The starting design was a helical minibinder of 70 residues, set against a putative bacterial protein of the Hsp90 ATPase activator family.

Target sequence: MKIVIEMEVKAPLGVVWDAWVAPEDIVQWNFAVDEWCCPRAELDFQVGGKFNYRMEAKDASAGFDFEGEFTEISPFKLIRYRLGDDREVEIRFMEVENGIKVVETFVAEDENSAEQQRQGWLGILKNFKKHVESKCNVQ

Starting binder sequence: SIRAEQIIFNLYQLLAAEDESPEALIEKVARQEEIIRSQPDFSPAERRAMIALIEMLFKKVERLARERQQ

Predicted structure:
């Protein structure tokens, strides 16, 4: 089943887009809970390019690699990628009245998996919003 | 493996679950443990990640249960 989450980010489109794809930004927002971090982000940002984001617990008790392959890129509008289990994720960037609506779409096996994934993906998206808006509000 | 990556990510996402009762969280973890038990071919590294995430989830369950009694 197809699940959609969204978040409005009060920042210019270029800033929002750049923060989504820049390794130096990704390592600052790409974690679902504060007990975890993303110490490394590597990506070949082109269709067919691969990414690897290292996810680790801050106390060093656990870690894993989050990996995938980009399948579609429309600059400033759309990113699609595929995970190792062929699950597709889509991110759209849409201009709205006071910022950018970031819309993330993913596939879940059932309703229980959908709710679980929604909570995890939304946690990361909230960190993204916080990160980007802090960069723009310094001025 | 593909199946292991899915399980690891699912366990990770459970750490972010909010407004979950300790009972509901235990049930969701138990469901993942059953899947893990039925799939014997995970690498040692995959198993270590799964075990560590499950341990973190049990600590979260204990914290939630403690907070409810206060």
């Amino acid at each position: 089943m197809k699940i959609v989450i969204e978040m409005e980010v009060k920042a210019p489109l270029g800033v929002v887009w750049d923060a989504w794809v820049a390794p130096e930004d990704i390592v600052q927002w790409n974690f679902a809970v504060d007990e975890w971090c993303c110490p490394r982000a590597e990506l070949d940002f082109q269709v067919g390019g691969k990414f690897n984001y290292r996810m680790e617990a801050k106390d060093a008790s656990a870690g894993f690699d989050f990996e995938g392959e980009f399948t579609e890129i429309s600059p400033f509008k759309l990113i699609r990628y595929r995970l190792g289990d062929d699950r597709e994720v889509e991110i759209r960037f849409m201009e709205v009245e006071n910022g950018i609506k970031v819309v993330e779409t993913f596939v879940a096996e059932d309703e229980n998996s959908a709710e679980q994934q929604r909570q995890g993906w939304l946690g990361i998206l909230k960190n993204f919003k916080k990160h980007v808006e802090s960069k723009c509000n310094v001025q | 493996s593909i199946r292991a990556e899915q399980i690891i990510f699912n366990l990770y996402q459970l750490l972010a679950a909010e407004d979950e009762s300790p009972e509901a969280l235990i049930e969701k973890v138990a469901r993942q443990e059953e899947i893990i038990r039925s799939q014997p071919d995970f690498s040692p590294a995959e198993r270590r990640a799964m075990i560590a995430l499950i341990e973190m989830l049990f600590k979260k369950v204990e914290r939630l249960a403690r907070e409810r009694q206060q």

All structures and binding effects described here were computed, and none was measured.

Helix 1 of the binder supplied most of the interface. Its first turns lay near the target's acidic loop residues D85 and E109. Further along, binder I8, F9 and Y12 covered an aromatic surface formed by target W36, F64, F66 and W121, while binder N10, Q13 and L14 met the target helix carrying Q116, Q117 and G120. From helix 3, binder L53 and M56 leaned on target W36.

## Trial 1: Q6R

Binder Q6, which hydrogen-bonded to target E109, became arginine. The calculation showed no clear preference, and the starting design remained the running best. R6 formed salt bridges with target D85 and E109, but the cost of taking charged groups out of water may have offset their attraction.

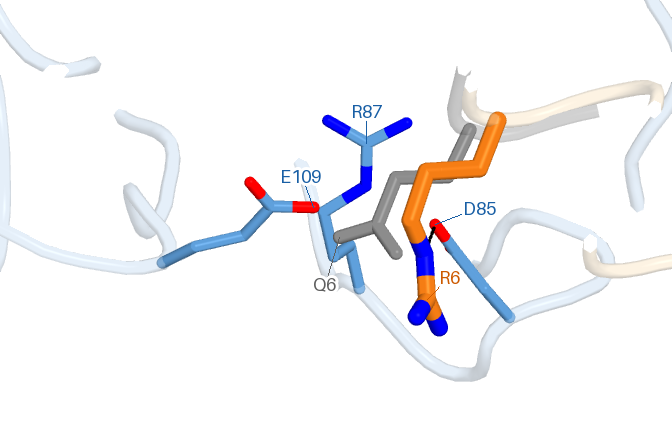
Q6R, with the old side chain in gray, the new one in orange, and target D85, R87 and E109 in blue. Here and below, any dashes link polar atoms that lie close in one sampled model; some don't hold up in repeat predictions, and the text doesn't count them.

## Trial 2: L14H and L15I

Binder L14 rested on target Q116, and binder L15 on target V33 and W36. Mutating them to histidine and isoleucine, respectively, was disfavored by the calculation. The binder could no longer be placed reliably. Added polarity at 14 or a branch near the backbone at 15 might have disturbed the fit, but the two effects were not separated.

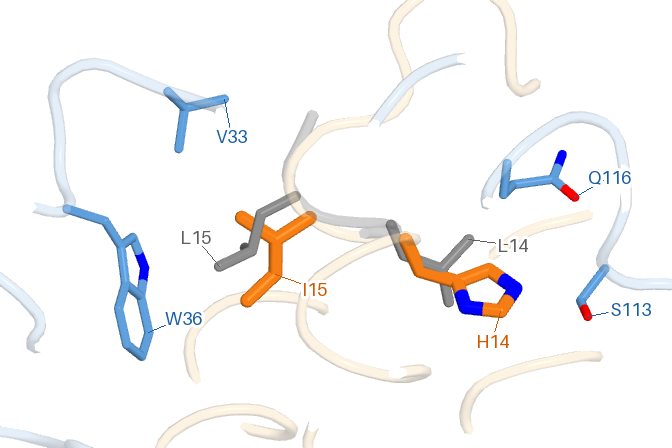
L14H and L15I with target V33, W36, S113 and Q116.

## Trial 3: Y12L and A49T

Binder Y12 hydrogen-bonded to the backbone of target A32 and lay against A32, W36 and F64, whereas binder A49 only grazed target G63. The calculation disfavored the pair Y12L and A49T, and no dependable binding geometry emerged. Loss of the well-connected tyrosine was a plausible cause, although the threonine could have contributed.

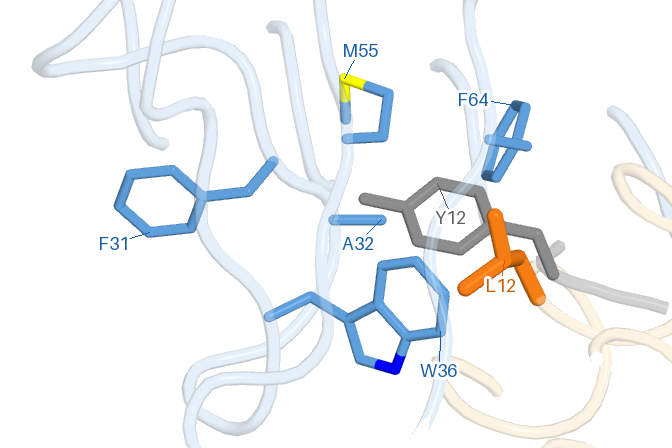
Y12L with target F31, A32, W36, M55 and F64.

## Trial 4: Y12M

Y12M alone put a flexible side chain where the binder's ring had met target A32, W36 and F64. This mutation was disfavored, and the binder's position became uncertain. Methionine is hydrophobic but has neither a ring nor a hydroxyl, which suggested that hydrophobicity was not enough here.

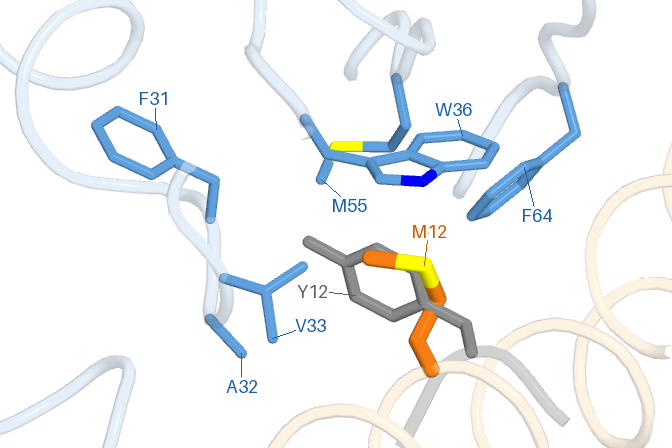
Y12M with target F31, A32, V33, W36, M55 and F64.

## Trial 5: Y12I

The same binder tyrosine, with its hydrogen bond to target A32, was exchanged for isoleucine. The calculation disfavored the exchange and gave no trustworthy arrangement of the complex. Taken together, the replacements implied that the site needed tyrosine's flat ring, its hydroxyl or both.

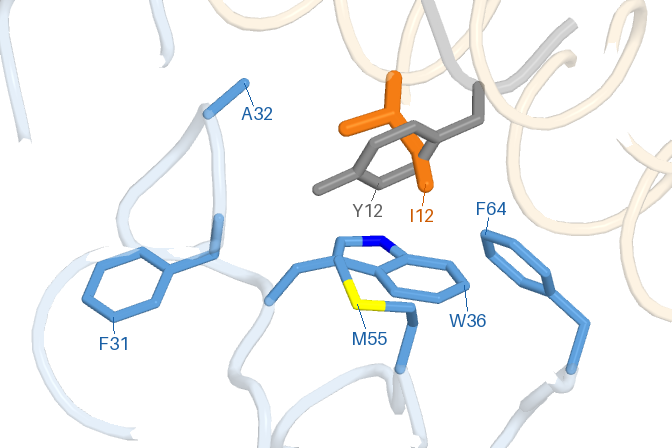
Y12I with target F31, A32, W36, M55 and F64.

## Trial 6: A17L

Binder A17, a loop residue just within reach of target Q119, was enlarged to leucine. The mutation was neither favored nor disfavored, and alanine stayed. L17 did settle against target Q119, but covering a polar side chain at the rim of the interface probably offered little.

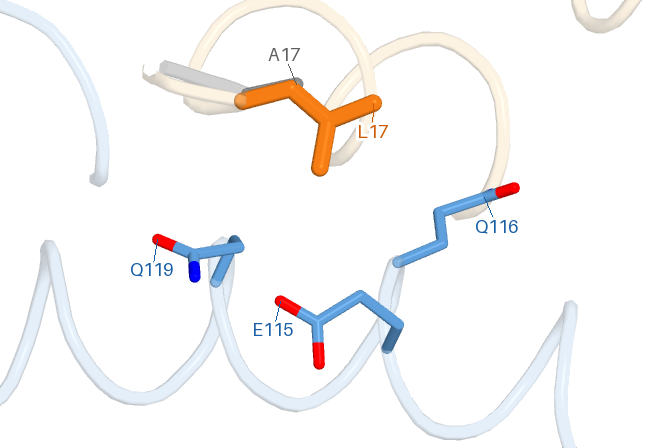
A17L with target E115, Q116 and Q119.

## Trial 7: A17T

A17T placed a small polar side chain at the same binder position, beside target Q119. The calculation was indifferent, so the starting design was still the running best. Threonine only brushed Q119, as alanine had, consistent with a peripheral position.

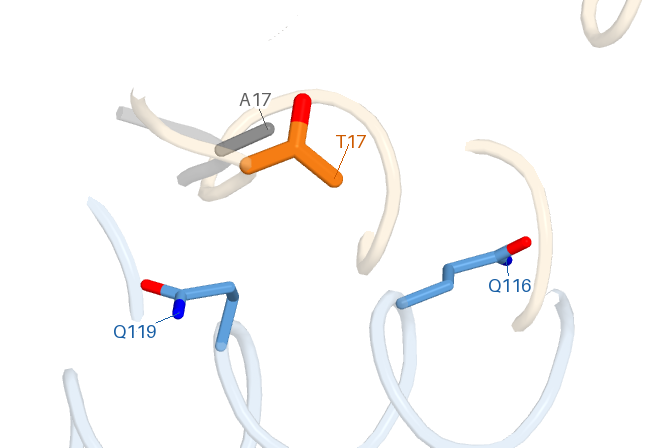
A17T with target Q116 and Q119.

## Trial 8: I2P and Q6R

Binder I2, which lay on target G84 and D85, became proline, and binder Q6, the partner of target E109, became arginine. The pair was favored by the calculation and became the running best. P2 touched target G84, and R6 lay against target D85 without a salt bridge in this model. Since Q6R alone had been neutral, the gain appeared to need the proline, by itself or together with arginine. Proline often suits the first turn of a helix and may have steadied this end.

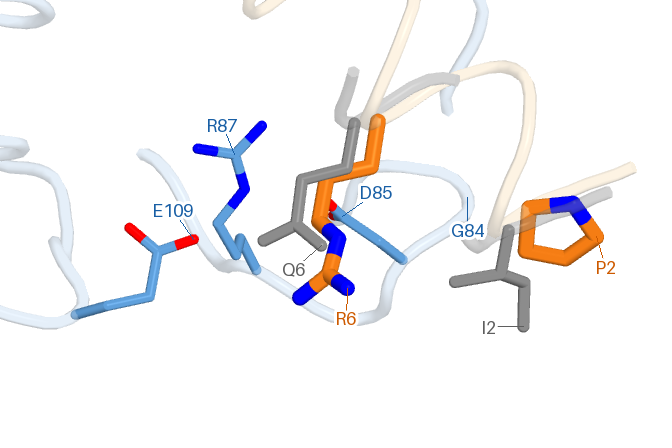
I2P and Q6R with target G84, D85, R87 and E109.

## Trial 9: P2A and L14M

P2A removed the binder proline next to target G84, while L14M altered the residue resting on target Q116. The calculation rated the result about level with the running best, and neither mutation was kept. A2 touched target D85, and M14 stayed on target Q116. Proline therefore seemed replaceable, unless the two mutations had opposing effects.

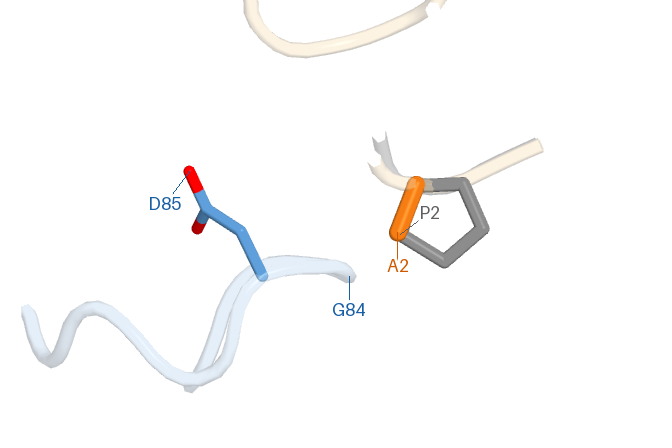
P2A with target G84 and D85.

## Trial 10: F9W

In the running best, binder F9 sat among target F64, F66 and W121. Its mutation to tryptophan was favored and carried forward. W9 retained those aromatic neighbors and also reached target I124. The larger indole ring probably filled this hydrophobic site more completely than the phenyl ring had.

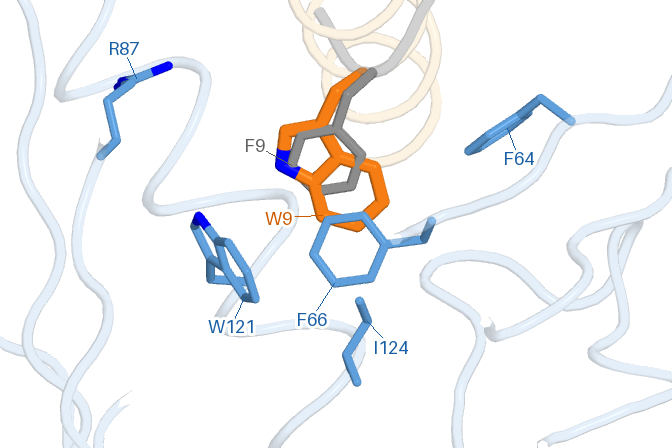
F9W with target F64, F66, R87, W121 and I124.

## Trial 11: I7L

Binder I7, on helix 1, had no persistent contact with the target and was changed to leucine. This made no appreciable difference to the calculation and was not retained. L7 likewise found no lasting partner on the target, which probably explained the indifference.

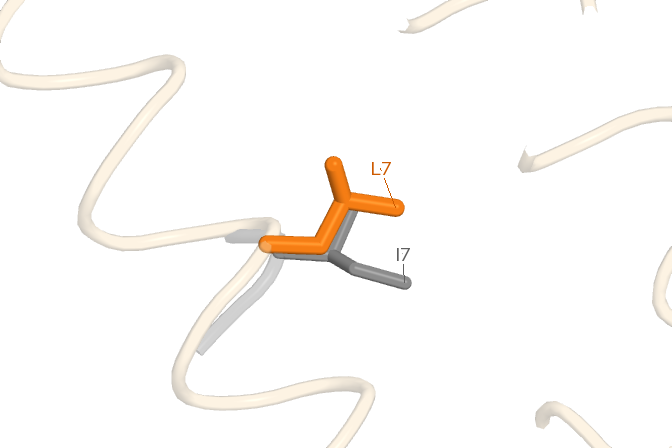
I7L, with no target residue near enough to be drawn.

## Trial 12: P2Y and N10Y

Tyrosine replaced both binder P2, then against target G84 and D85, and binder N10, which made a backbone hydrogen bond with target Q116. The calculation disfavored the double mutation. Y2 touched target G84, while Y10 lay on target S113 and lacked the hydrogen bond. That loss, or the added bulk at either position, could have been responsible.

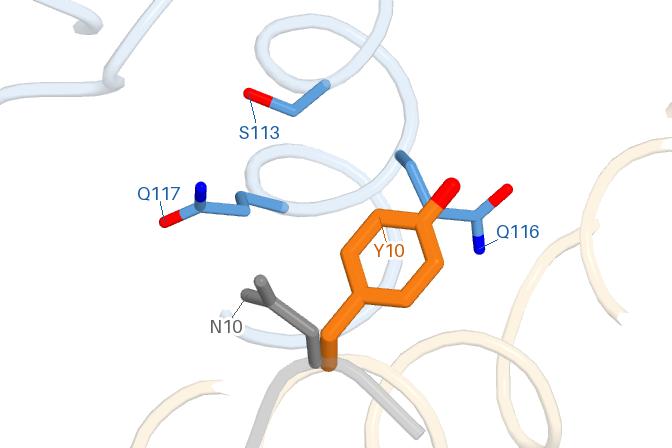
N10Y with target S113, Q116 and Q117.

## Trial 13: R6Q

In the running best, binder R6 formed salt bridges with target D85 and E109 and also lay against the positively charged target R87. Returning it to glutamine was disfavored, so arginine stayed. Q6 offered only a hydrogen bond to target E109. Charge pairing apparently mattered in this background despite the nearby like charge, although the same two residues had been interchangeable in the starting design.

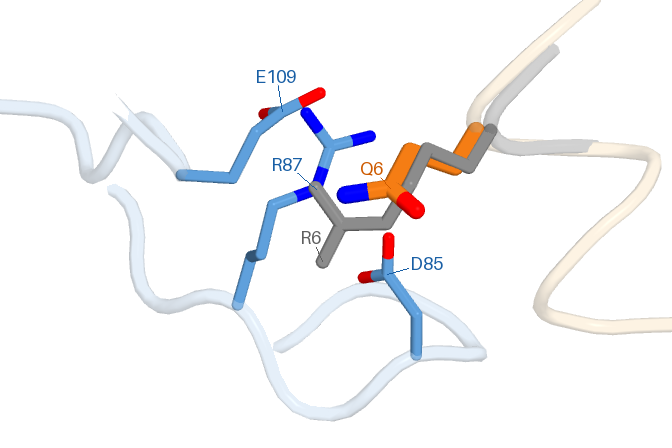
R6Q with target D85, R87 and E109.

## Trial 14: A49V

On helix 3, binder A49 made only glancing contact with target G63 and was mutated to valine. The calculation favored A49V, which joined the running best. V49 reached target F64, and binder Q13 regained a hydrogen bond to the backbone of target Q117 seen in the starting design. The extra methyl groups likely let helix 3 share the aromatic surface already used by helix 1.

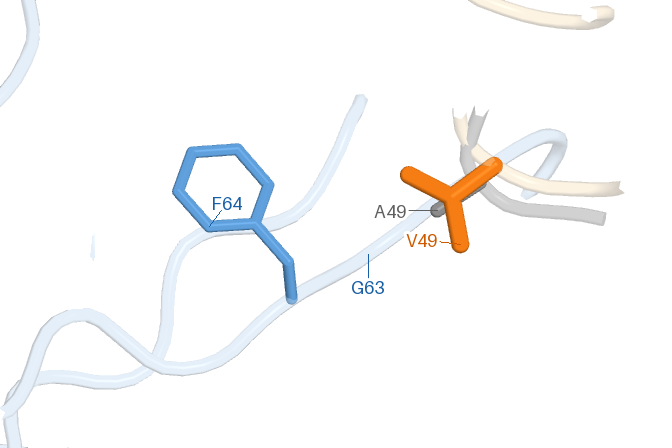
A49V with target G63 and F64.

## Trial 15: Q13M and L53I

Binder Q13 hydrogen-bonded to the backbone of target Q117 and lay over Q117, G120 and W121, while binder L53 touched target W36. Together, Q13M and L53I were favored by the calculation, and both were kept. M13 and I53 had the same neighbors as their predecessors. The hydrogen bond from position 13 disappeared, but binder N10 gained hydrogen bonds to target E109 and Q117. Methionine may have suited the shallow surface over the glycine, though neither mutation could be credited alone.

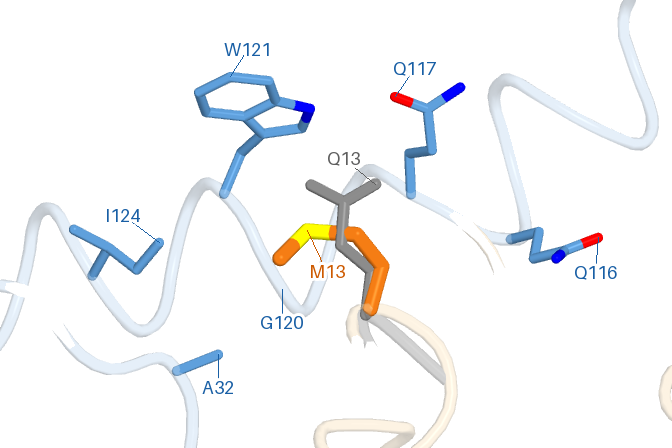
Q13M with target A32, Q116, Q117, G120, W121 and I124.

## Trial 16: Q39D and M56L

Q39D changed a binder loop residue with no regular target partner, and M56L changed a helix 3 residue lying on target W36. The outcome was essentially neutral, leaving the running best in place. D39 did not engage the target, L56 stayed on W36, and binder A52 picked up contact with target A62. Leucine seemed to do much the same job as methionine.

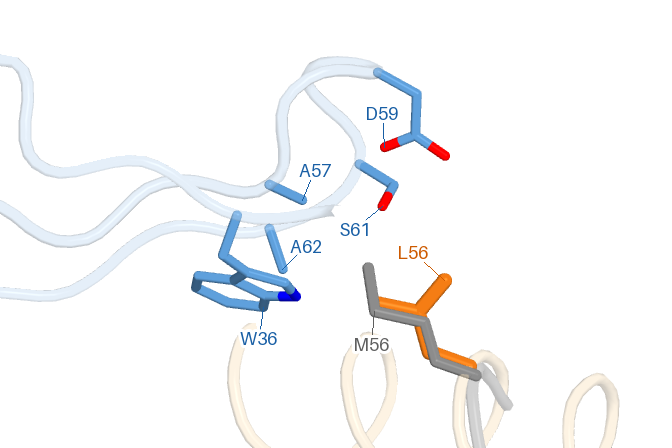
M56L with target W36, A57, D59, S61 and A62.

## Trial 17: Q39D

Binder Q39, which made no sustained contact across the interface, was next mutated to aspartate alone. The calculation leaned neither way, and glutamine was retained. D39 also lacked a stable partner, so its charge was probably too remote from the target to matter.

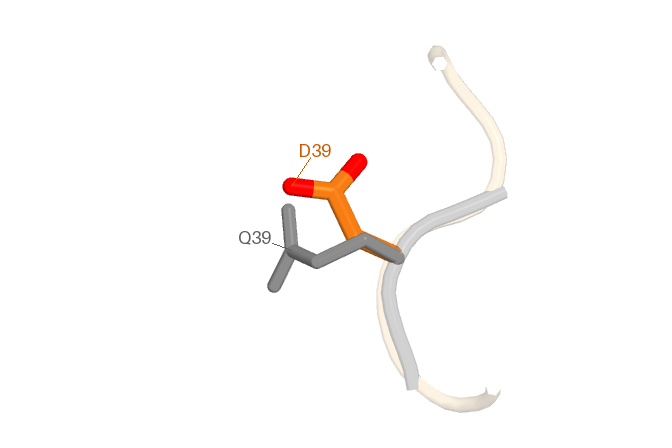
Q39D, with no target residue near enough to be drawn.

## Trial 18: M13F

Binder M13, lying across target Q117, G120 and W121, became phenylalanine. This mutation was strongly disfavored by the calculation. F13 kept those neighbors and added target A32, while binder A16 and M56 gained contact with target A32 and A57, respectively. However, binder R6 drew away from target R87, binder W9 lost target I124, and binder N10 lost its hydrogen bond to target Q117. The rigid ring may have shifted helix 1 where flexible glutamine and methionine could adapt.

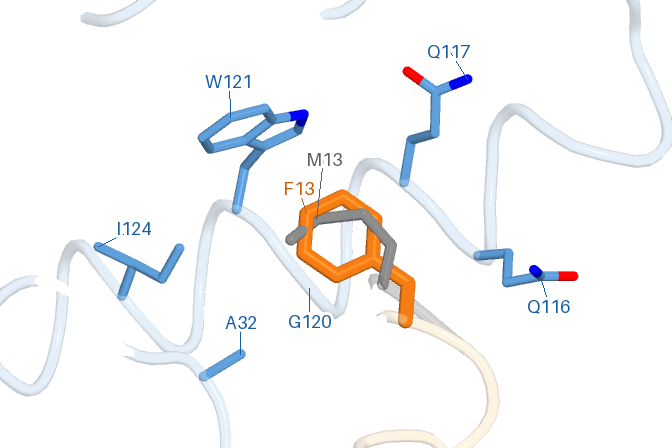
M13F with target A32, Q116, Q117, G120, W121 and I124.

## Trial 19: M56L

Binder M56, which rested on target W36, was changed to leucine alone. The calculation found little to choose between them, and methionine stayed. L56 preserved the contact with W36, binder A52 met target A62, and binder E20 no longer lay near the like charge of target E115. These changes at the edges were apparently too minor to matter.

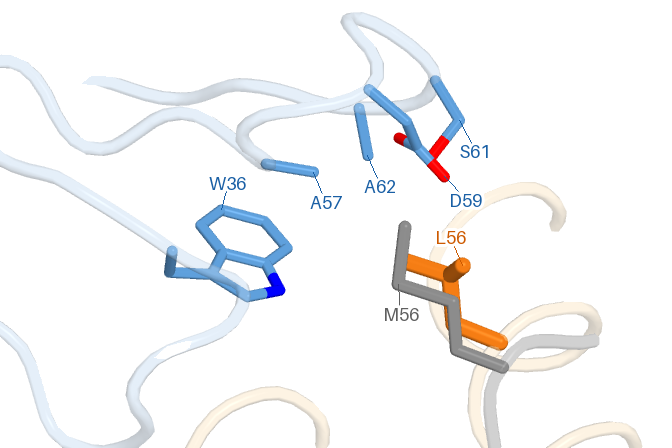
M56L with target W36, A57, D59, S61 and A62.

## The overall best design

The overall best came from trial 15 and carried I2P, Q6R, F9W, Q13M, A49V and L53I. The calculation strongly favored it over the starting design, and its interface was predicted with confidence.

Final binder sequence: SPRAERIIWNLYMLLAAEDESPEALIEKVARQEEIIRSQPDFSPAERRVMIAIIEMLFKKVERLARERQQ

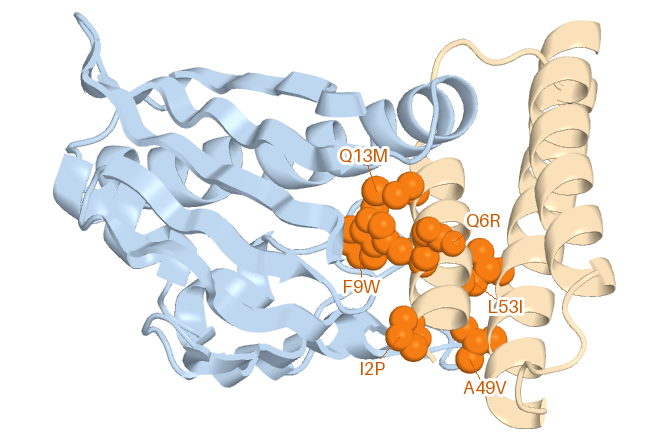
The whole final complex, with the target in pale blue, the binder in pale orange and the side chains that differ from the start as orange spheres.

## What the predictions favored

The predictions favored a binder with aromatic residues at the center of helix 1. Tryptophan at binder position 9 spanned target F64, F66, W121 and I124. Tyrosine at 12 combined packing against target W36 and F64 with a hydrogen bond to the backbone of A32.

Around this core, they favored arginine at binder position 6, facing target D85 and E109, although its benefit depended on the background. Valine at 49 extended the hydrophobic contact with target F64. Methionine at 13 and isoleucine at 53 were favored as a pair, and binder N10 supplied hydrogen bonds alongside them. A compact residue, proline or perhaps alanine, suited position 2. Hydrophobic side chains at binder 15, 53 and 56 covered target W36, with either methionine or leucine serving at 56.

The predictions argued against aliphatic replacements for binder Y12 and, most strongly, against phenylalanine at 13. They also disfavored L14H with L15I, and P2Y with N10Y. The mutations tried at binder positions 7, 17 and 39, at the rim or off the interface, left predicted binding about the same.